Design review of an antibody Fv against a Mesorhizobium DUF982 protein

The starting design is an antibody Fv that sits on a mostly helical face of a DUF982 domain-containing protein from Mesorhizobium. All structures and effects on binding described here are computed, not measured.

Target, possibly one domain of the full protein: MAPIWFVPPVFVKTETGVRHGCNNAKEALEQLKIWTRRGPRWHKAVTLCLSALEGDSIDPHIIRKAFEAAAKEANVYLSPE

Starting design: VH: EVQLVESGGGVVQPGRSLRLSCAASGFTVRDDDMHWVRQAPGKGPEWVAVITSYEGNTHSADSVKGRFTISRDNSFNTLYLQMNSLGPEDTAVYYCARGVLLYYPGHSSMLLTFWGQGTLVTVSS VL: QSVLTQPPSVSGAPGQRVTISCTGSSSNIIARRQIHWYQQLPGRAPKLLIFDDFARMSGVPDRFSGSKSGTSASLAITGLQTEDEAYYYCQSSLGSGLAVVFGGGTKVTVL

Backbone model:
């Protein structure tokens, strides 16, 4: 499955304090799997990312919104500006 | 479409060697923790080995340590298992699987998110 | 001497509820580590069903549920259907997390 593109990217703060833009389900999962603040939004985002990476056809906007919600839940979300 | 296709299984005599291949498509093997897991007839799965994403560090179960070596060829997008000094206890279906390591405070947990259909290895005289 | 122990079999009639237990050889494995569940249909490879104790993979009906209490984890199947007849395995990780351990499996039979 080709990468599922987020438009626009979702920006998050990394553990080193760097602003990182996540453009697809793979990049989102790489962030999700290291976050320690986890709730229902994290589980939903991980589930969708895993499904997409296994080849399921999922609207990237749905994955993007779930990932953004998980980032806010984890207090790592950064606005685009 | 994501696929994992194992090959190289067969019937071998005790003490012989065999190399299994796992051809991957729809994703890049370097990006995942890749595993071999085996399942003897009538038994549950037994984890065999992992090669980690990116750095390619390897780790094996004690039951196969020193005899089996996991490796990958990123240019052919293929995972391998070299099996030496085979005995009857190594008879099993061998699966390759994609892993995702989730991090928690003080530990990690591995998910095996996608499995191939397996290749049968039979060790008999 | 399994690290994770499951009953060898459970059975139920269609529509009933069955529960599969997974207990650790050490109290810390279940209490402090995540349990994942796999379904293996006849002649097929195992497939990840539930991860992180309770989170269902996409496409898994909500009649499958995972839970954990103390030193025991459980997979419950409600509204049992004939297609649920399979082996089910619990799985966790040891040490740093790279080493994987499976339960011996539970055969679910639909009567």
């Amino acid at each position: 499955m080709a990468p599922i593109w987020f438009v626009p990217p979702v920006f998050v703060k990394t553990e080193t304090g760097v602003r990182h833009g996540c453009n697809n389900a793979k990049e989102a999962l790489e962030q999700l799997k290291i976050w320690t603040r986890r709730g229902p939004r994290w589980h939903k985002a991980v589930t969708l990312c895993l499904s997409a990476l296994e080849g399921d056809s999922i609207d990237p906007h749905i994955i993007r919104k779930a990932f953004e919600a998980a980032a806010k839940e984890a207090n790592v979300y950064l606005s685009p500006e | 479409e994501v696929q994992l296709v194992e090959s190289g299984g067969g019937v071998v005599q005790p003490g012989r060697s065999l190399r299994l291949s796992c051809a991957a498509s729809g994703f890049t093997v370097r990006d995942d923790d890749m595993h071999w897991v085996r399942q003897a007839p009538g038994k549950g799965p037994e984890w065999v080995a992992v090669i980690t994403s990116y750095e390619g560090n390897t780790h094996s179960a004690d039951s196969v340590k020193g005899r089996f070596t996991i490796s990958r060829d990123n240019s052919f997008n293929t995972l391998y298992l070299q099996m030496n000094s085979l005995g009857p206890e190594d008879t099993a279906v061998y699966y390759c699987a994609r892993g995702v390591l989730l991090y928690y405070p003080g530990h990690s947990s591995m998910l095996l998110t996608f499995w191939g259909q397996g290749t049968l290895v039979t060790v008999s005289s | 001497q399994s690290v994770l122990t499951q009953p060898p079999s459970v059975s139920g009639a269609p529509g009933q509820r069955v529960t599969i237990s997974c207990t650790g050889s050490s109290s810390n494995i279940i209490a402090r580590r995540q349990i994942h569940w796999y379904q293996q249909l006849p002649g097929r490879a195992p497939k990840l069903l539930i991860f992180d104790d309770f989170a269902r993979m996409s496409g898994v009906p909500d009649r499958f549920s995972g839970s954990k209490s103390g030193t025991s984890a459980s997979l419950a199947i409600t509204g049992l259907q004939t297609e649920d007849e399979a082996y089910y395995y619990c799985q966790s990780s040891l040490g740093s997390g790279l080493a994987v351990v499976f339960g011996g499996g539970t055969k679910v039979t639909v009567l």

Numbering is sequential along each chain and follows no antibody scheme. Binder residues are marked VH or VL, and unmarked residues belong to the target.

CDR-H3 lays VH V100 against L29, VH L102 against K33 and W42, and VH Y103 and VH Y104 along the stretch from K33 to R38. VH D31 and VH D32 meet K26. On the light chain, VL F51 and CDR-L2 cover the helix bearing H43, V46, T47 and L50. This design is the first reference, the best so far, on which variants are built and against which they are judged.

The first variant combines VH Y103Q and VL S96G. VH Y103 rests on K33 and I34 while its backbone hydrogen-bonds to K33 and R38; VL S96 makes no lasting contact. Predicted affinity is about the same, and the reference stays. Glutamine loses the packing on K33 but keeps I34 and the backbone bonds, suggesting that the tyrosine ring is dispensable.

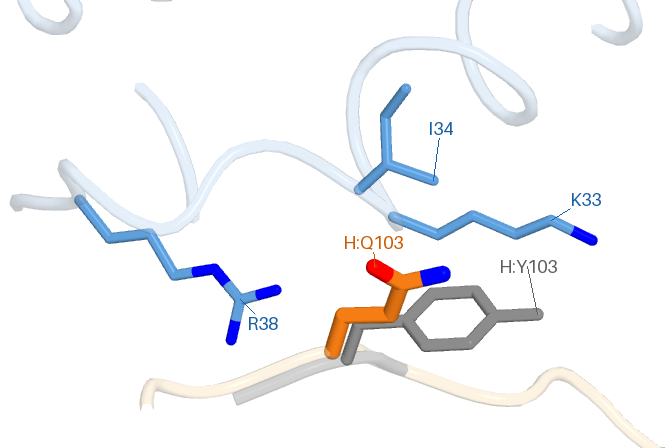
VH Y103Q beside K33, I34 and R38, with the old side chain gray, the new one orange and target residues blue. These views use one predicted model apiece and draw its polar contacts as dashes; the discussion ignores those that don't recur across predictions.

VH Y103H/T113S replaces the same tyrosine and a threonine that lies against L50. The variant is predicted to bind more tightly and becomes the reference. Histidine keeps I34 and the backbone bonds, serine only grazes L50 and E54, and VH V100 now reaches K33. Smaller side chains may let the loop settle better, though neither mutation can be credited alone.

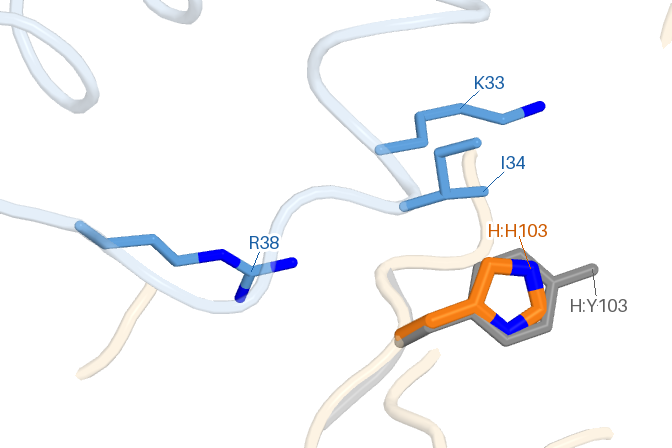
VH Y103H with target K33, I34 and R38.

VH R98I with VL F51L changes an arginine that hydrogen-bonds to the L53 backbone and a ring that covers V46, T47 and L50. The pair is expected to reduce affinity and is dropped. Isoleucine makes no lasting contact and leucine misses L50. VH D31 also loses its backbone bond to K26, while VL S58 gains one to S51. Lost anchoring or thinner hydrophobic cover could be responsible.

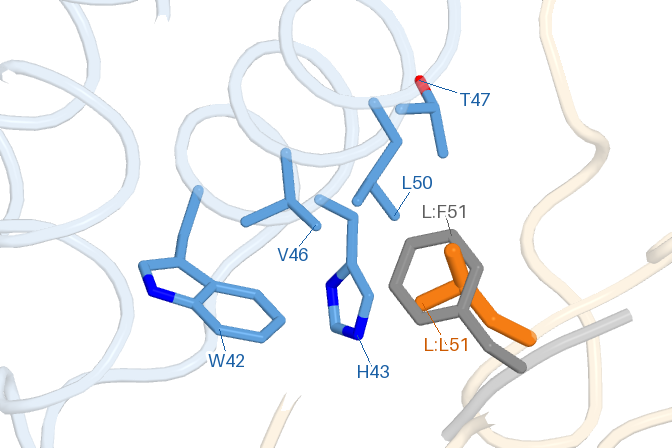
VL F51L with target W42, H43, V46, T47 and L50.

VL F51L/F54Y repeats that light-chain mutation and alters a phenylalanine resting on H43. This variant is predicted to bind more weakly, so the reference stands. Tyrosine still meets H43, but leucine retains only T47. Both variants carrying VL F51L lose ground, which suggests that the helix prefers a broad ring, although the mutation is never tested alone.

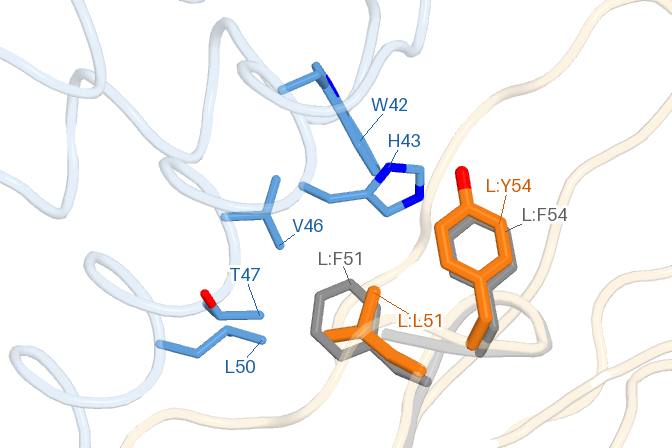
VL F51L/F54Y with target W42, H43, V46, T47 and L50.

VH L101W and VL S58E alter peripheral residues: the leucine brushes K33, and the serine skims T47, L48 and S51. Together they are expected to reduce affinity and are not kept. Tryptophan adds no firm contact, whereas glutamate forms a salt bridge with K44 and rests on S51. These contacts do not explain the decline, though an exposed salt bridge often gains little over contact with water.

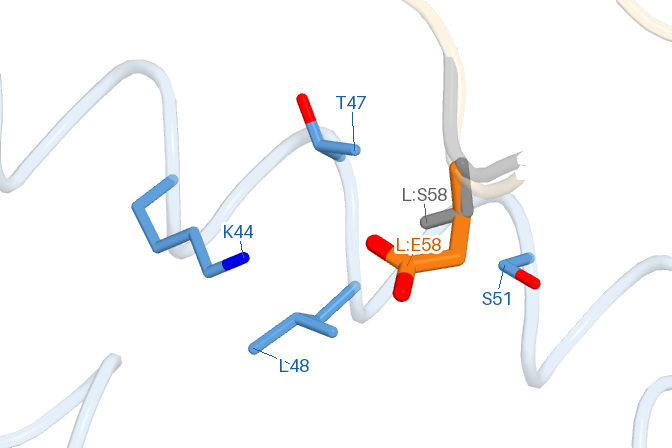
VL S58E with target K44, T47, L48 and S51.

VH L101D with VL D52R changes the same leucine and an aspartate hydrogen-bonded to H43. The variant is predicted to bind much more weakly and is discarded. Arginine keeps the H43 bond and touches W42, but brings positive charge close to R38. The new aspartate only brushes K33, while VH H103 loses I34 and its backbone bond to K33. Charge repulsion and a displaced CDR-H3 are plausible causes.

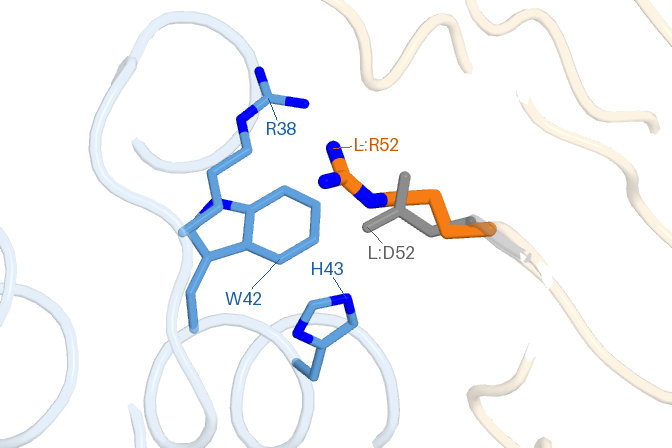
VL D52R with target R38, W42 and H43.

VH Y104I/F114W replaces a tyrosine that, in the reference, both lies against R38 and hydrogen-bonds to it, and a phenylalanine touching E54. The mutations are expected to reduce affinity sharply and are left behind. Both new side chains still touch their partners, but isoleucine cannot supply the hydrogen bond. R38 also loses its bond to the VH H103 backbone and pairs with VL D52. Disruption around R38 may be the cost, though the bulkier tryptophan could contribute.

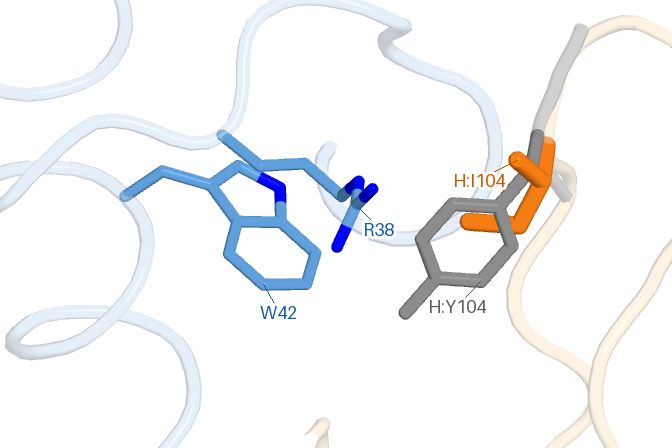
VH Y104I with target R38 and W42.

VH L102E with VL M57S changes the leucine against K33 and W42 and the methionine against L50. This variant is predicted to bind far more weakly and is set aside. It cannot be placed reliably on the target, so its contacts are unknown. Making both side chains polar probably removes hydrophobic contact that holds the Fv in position.

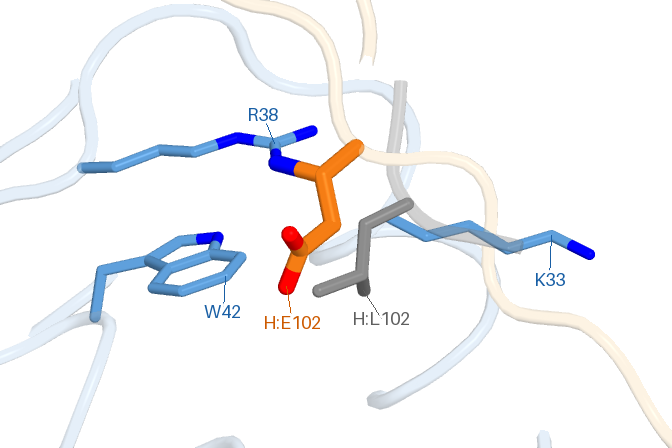
VH L102E with target K33, R38 and W42.

VH L102F with VL S58T revisits that leucine and the serine near T47, L48 and S51. The pair is expected to enhance affinity and is carried into the reference. Phenylalanine keeps K33 and W42 and extends to L29 and V46, while threonine stays peripheral. Fuller occupation of a largely hydrophobic hollow is the likely reason, although the mutations are not separated.

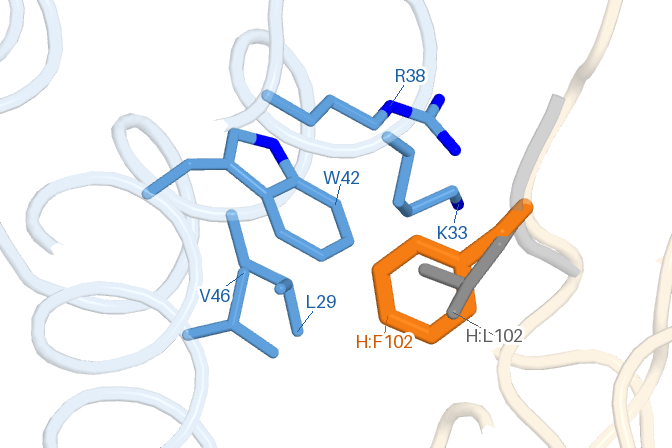
VH L102F with target L29, K33, R38, W42 and V46.

VH F102R with VL M57Y replaces the ring in that hollow and the methionine on L50. The variant is predicted to bind much more weakly, leaving the reference unchanged. No dependable binding arrangement emerges. Arginine would bring charge into a nonpolar site flanked by K33 and R38, and tyrosine might crowd L50.

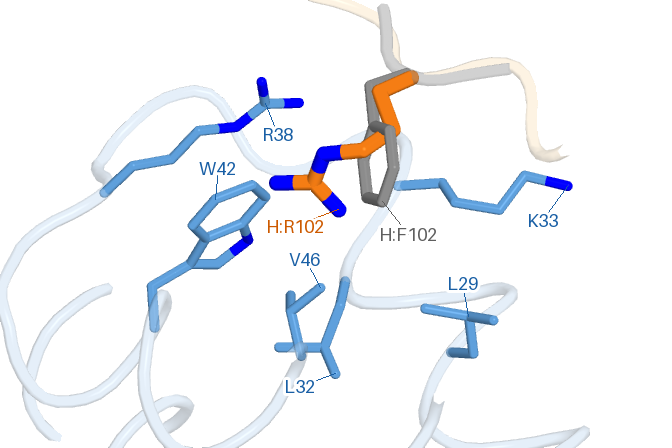
VH F102R, laid onto the earlier design's pose, with target L29, L32, K33, R38, W42 and V46.

VH L101I/Y104S alters the leucine that brushes K33 and the tyrosine that lies against and bonds to R38. It is predicted to bind more tightly and becomes the reference. Isoleucine remains marginal, serine keeps the R38 hydrogen bond without the packing, and VH F102 slips off L29. Set beside VH Y104I, this suggests that a polar group matters more here than bulk, though both variants carry another mutation.

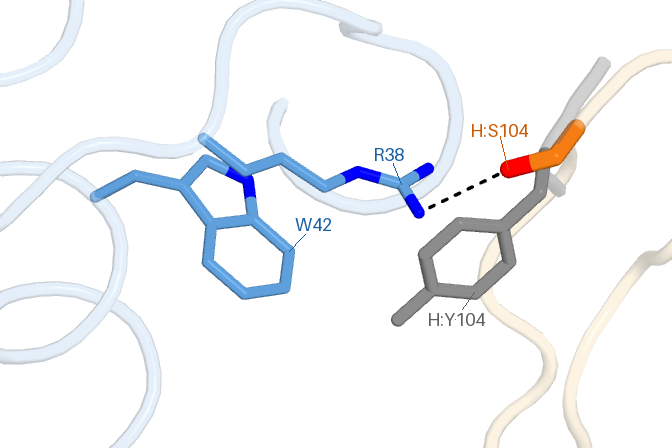
VH Y104S with target R38 and W42.

VH F102I with VL D52Q changes the ring now against K33, W42 and V46 and the aspartate holding H43. The combination is expected to reduce affinity greatly and is not adopted. Each new residue contacts only W42, and VH P105 comes to touch T36. An underfilled hollow, the lost H43 hydrogen bond, or both could account for the drop.

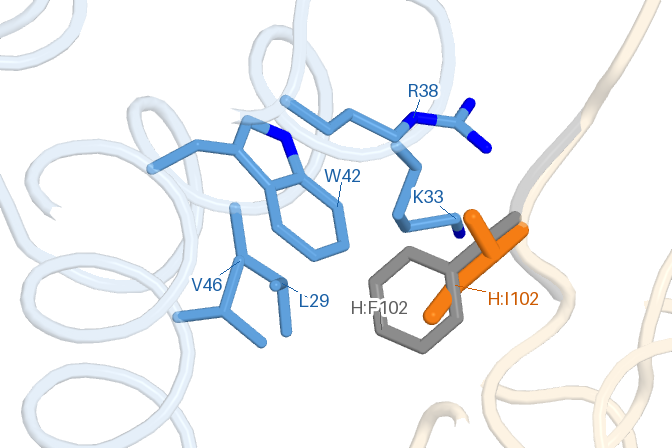
VH F102I with target L29, K33, R38, W42 and V46.

VH D31Y/F114L replaces an aspartate whose backbone bonds to K26 and the phenylalanine on E54. Affinity is expected to change little, and the reference is retained. Tyrosine preserves the backbone bond, which needs no particular side chain. Leucine lets go of E54 and VH D32 sits near the like-charged E30, but new packing on L53 and T36 may compensate.

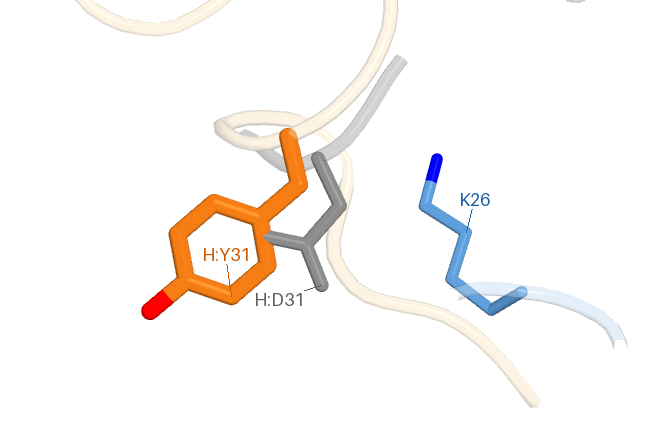
VH D31Y with target K26.

VH I101T/S104N alters the isoleucine near K33 and the serine bonded to R38. The variant is predicted to bind about as tightly as the reference, which stays in place. Threonine remains marginal and asparagine keeps the hydrogen bond, consistent with R38 accepting different small polar partners.

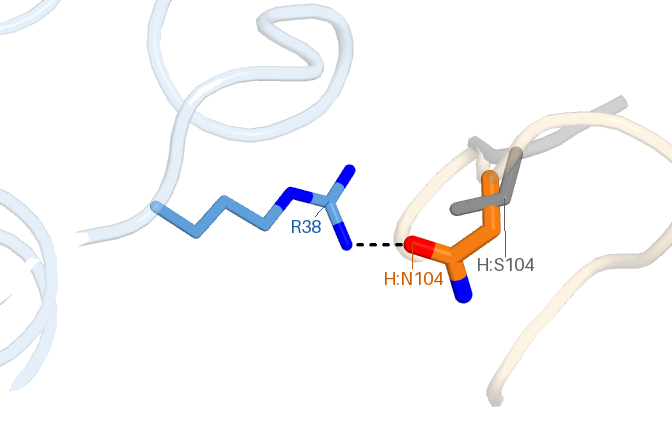
VH S104N with target R38.

VH F102L/S113R changes the ring against K33, W42 and V46 and the serine grazing L50 and E54. It is predicted to bind far more weakly and is dropped. Leucine loses V46, arginine presses against L50 and L53, and the K26 salt bridge moves from VH D32 to VH D31. Leucine serves in earlier references, so the size of the loss may also reflect the long arginine shifting the interface.

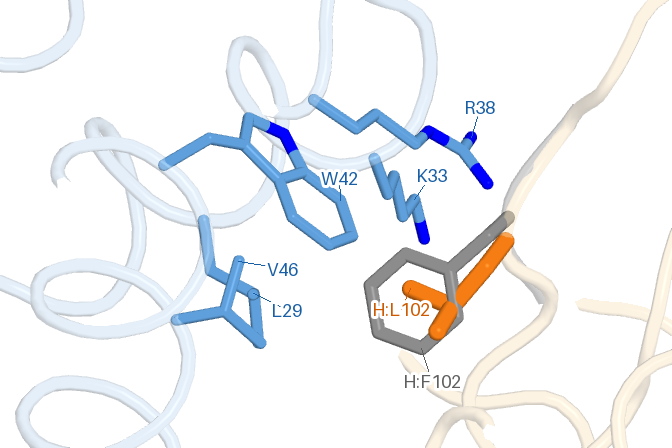
VH F102L with target L29, K33, R38, W42 and V46.

The best design overall carries VH L101I/L102F/Y103H/Y104S/T113S and VL S58T. It is predicted to bind far more tightly than the starting design, and its interface is modelled with confidence.

Final design: VH: EVQLVESGGGVVQPGRSLRLSCAASGFTVRDDDMHWVRQAPGKGPEWVAVITSYEGNTHSADSVKGRFTISRDNSFNTLYLQMNSLGPEDTAVYYCARGVIFHSPGHSSMLLSFWGQGTLVTVSS VL: QSVLTQPPSVSGAPGQRVTISCTGSSSNIIARRQIHWYQQLPGRAPKLLIFDDFARMTGVPDRFSGSKSGTSASLAITGLQTEDEAYYYCQSSLGSGLAVVFGGGTKVTVL

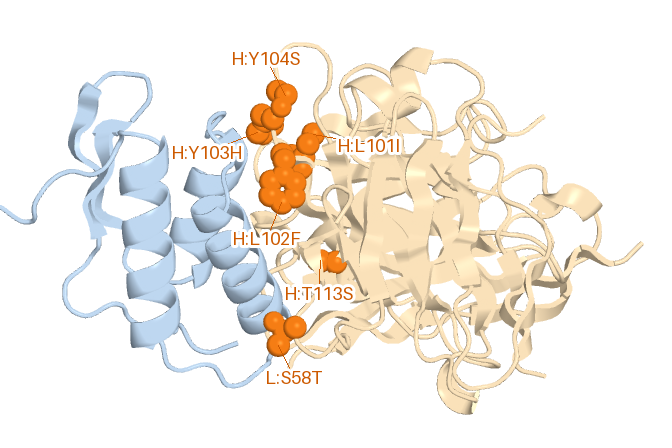
The whole final complex, with the target pale blue, the binder pale orange and side chains that differ from the start as orange spheres.

Because all mutations come in pairs, preferences at single positions are inferences. In CDR-H3, the predictions favor phenylalanine at VH 102 against K33, W42 and V46, a VH 103 backbone bonded to K33 and R38, and a small hydrogen-bonding side chain at VH 104 for R38. They also favor a small residue at VH 113, with VH R98 holding the L53 backbone and VH D32 paired with K26. On the light chain, they favor keeping VL F51 and VL M57 as hydrophobic cover from V46 to L50, and VL D52 as the partner of H43. VH 31 and the side chain at VH 103 appear more tolerant, as does VH 101 for modest, uncharged residues. The predictions argue against charge or reduced bulk at VH 102, positive charge near R38, a purely nonpolar side chain at VH 104, a long one at VH 113 and loss of the ring at VL 51.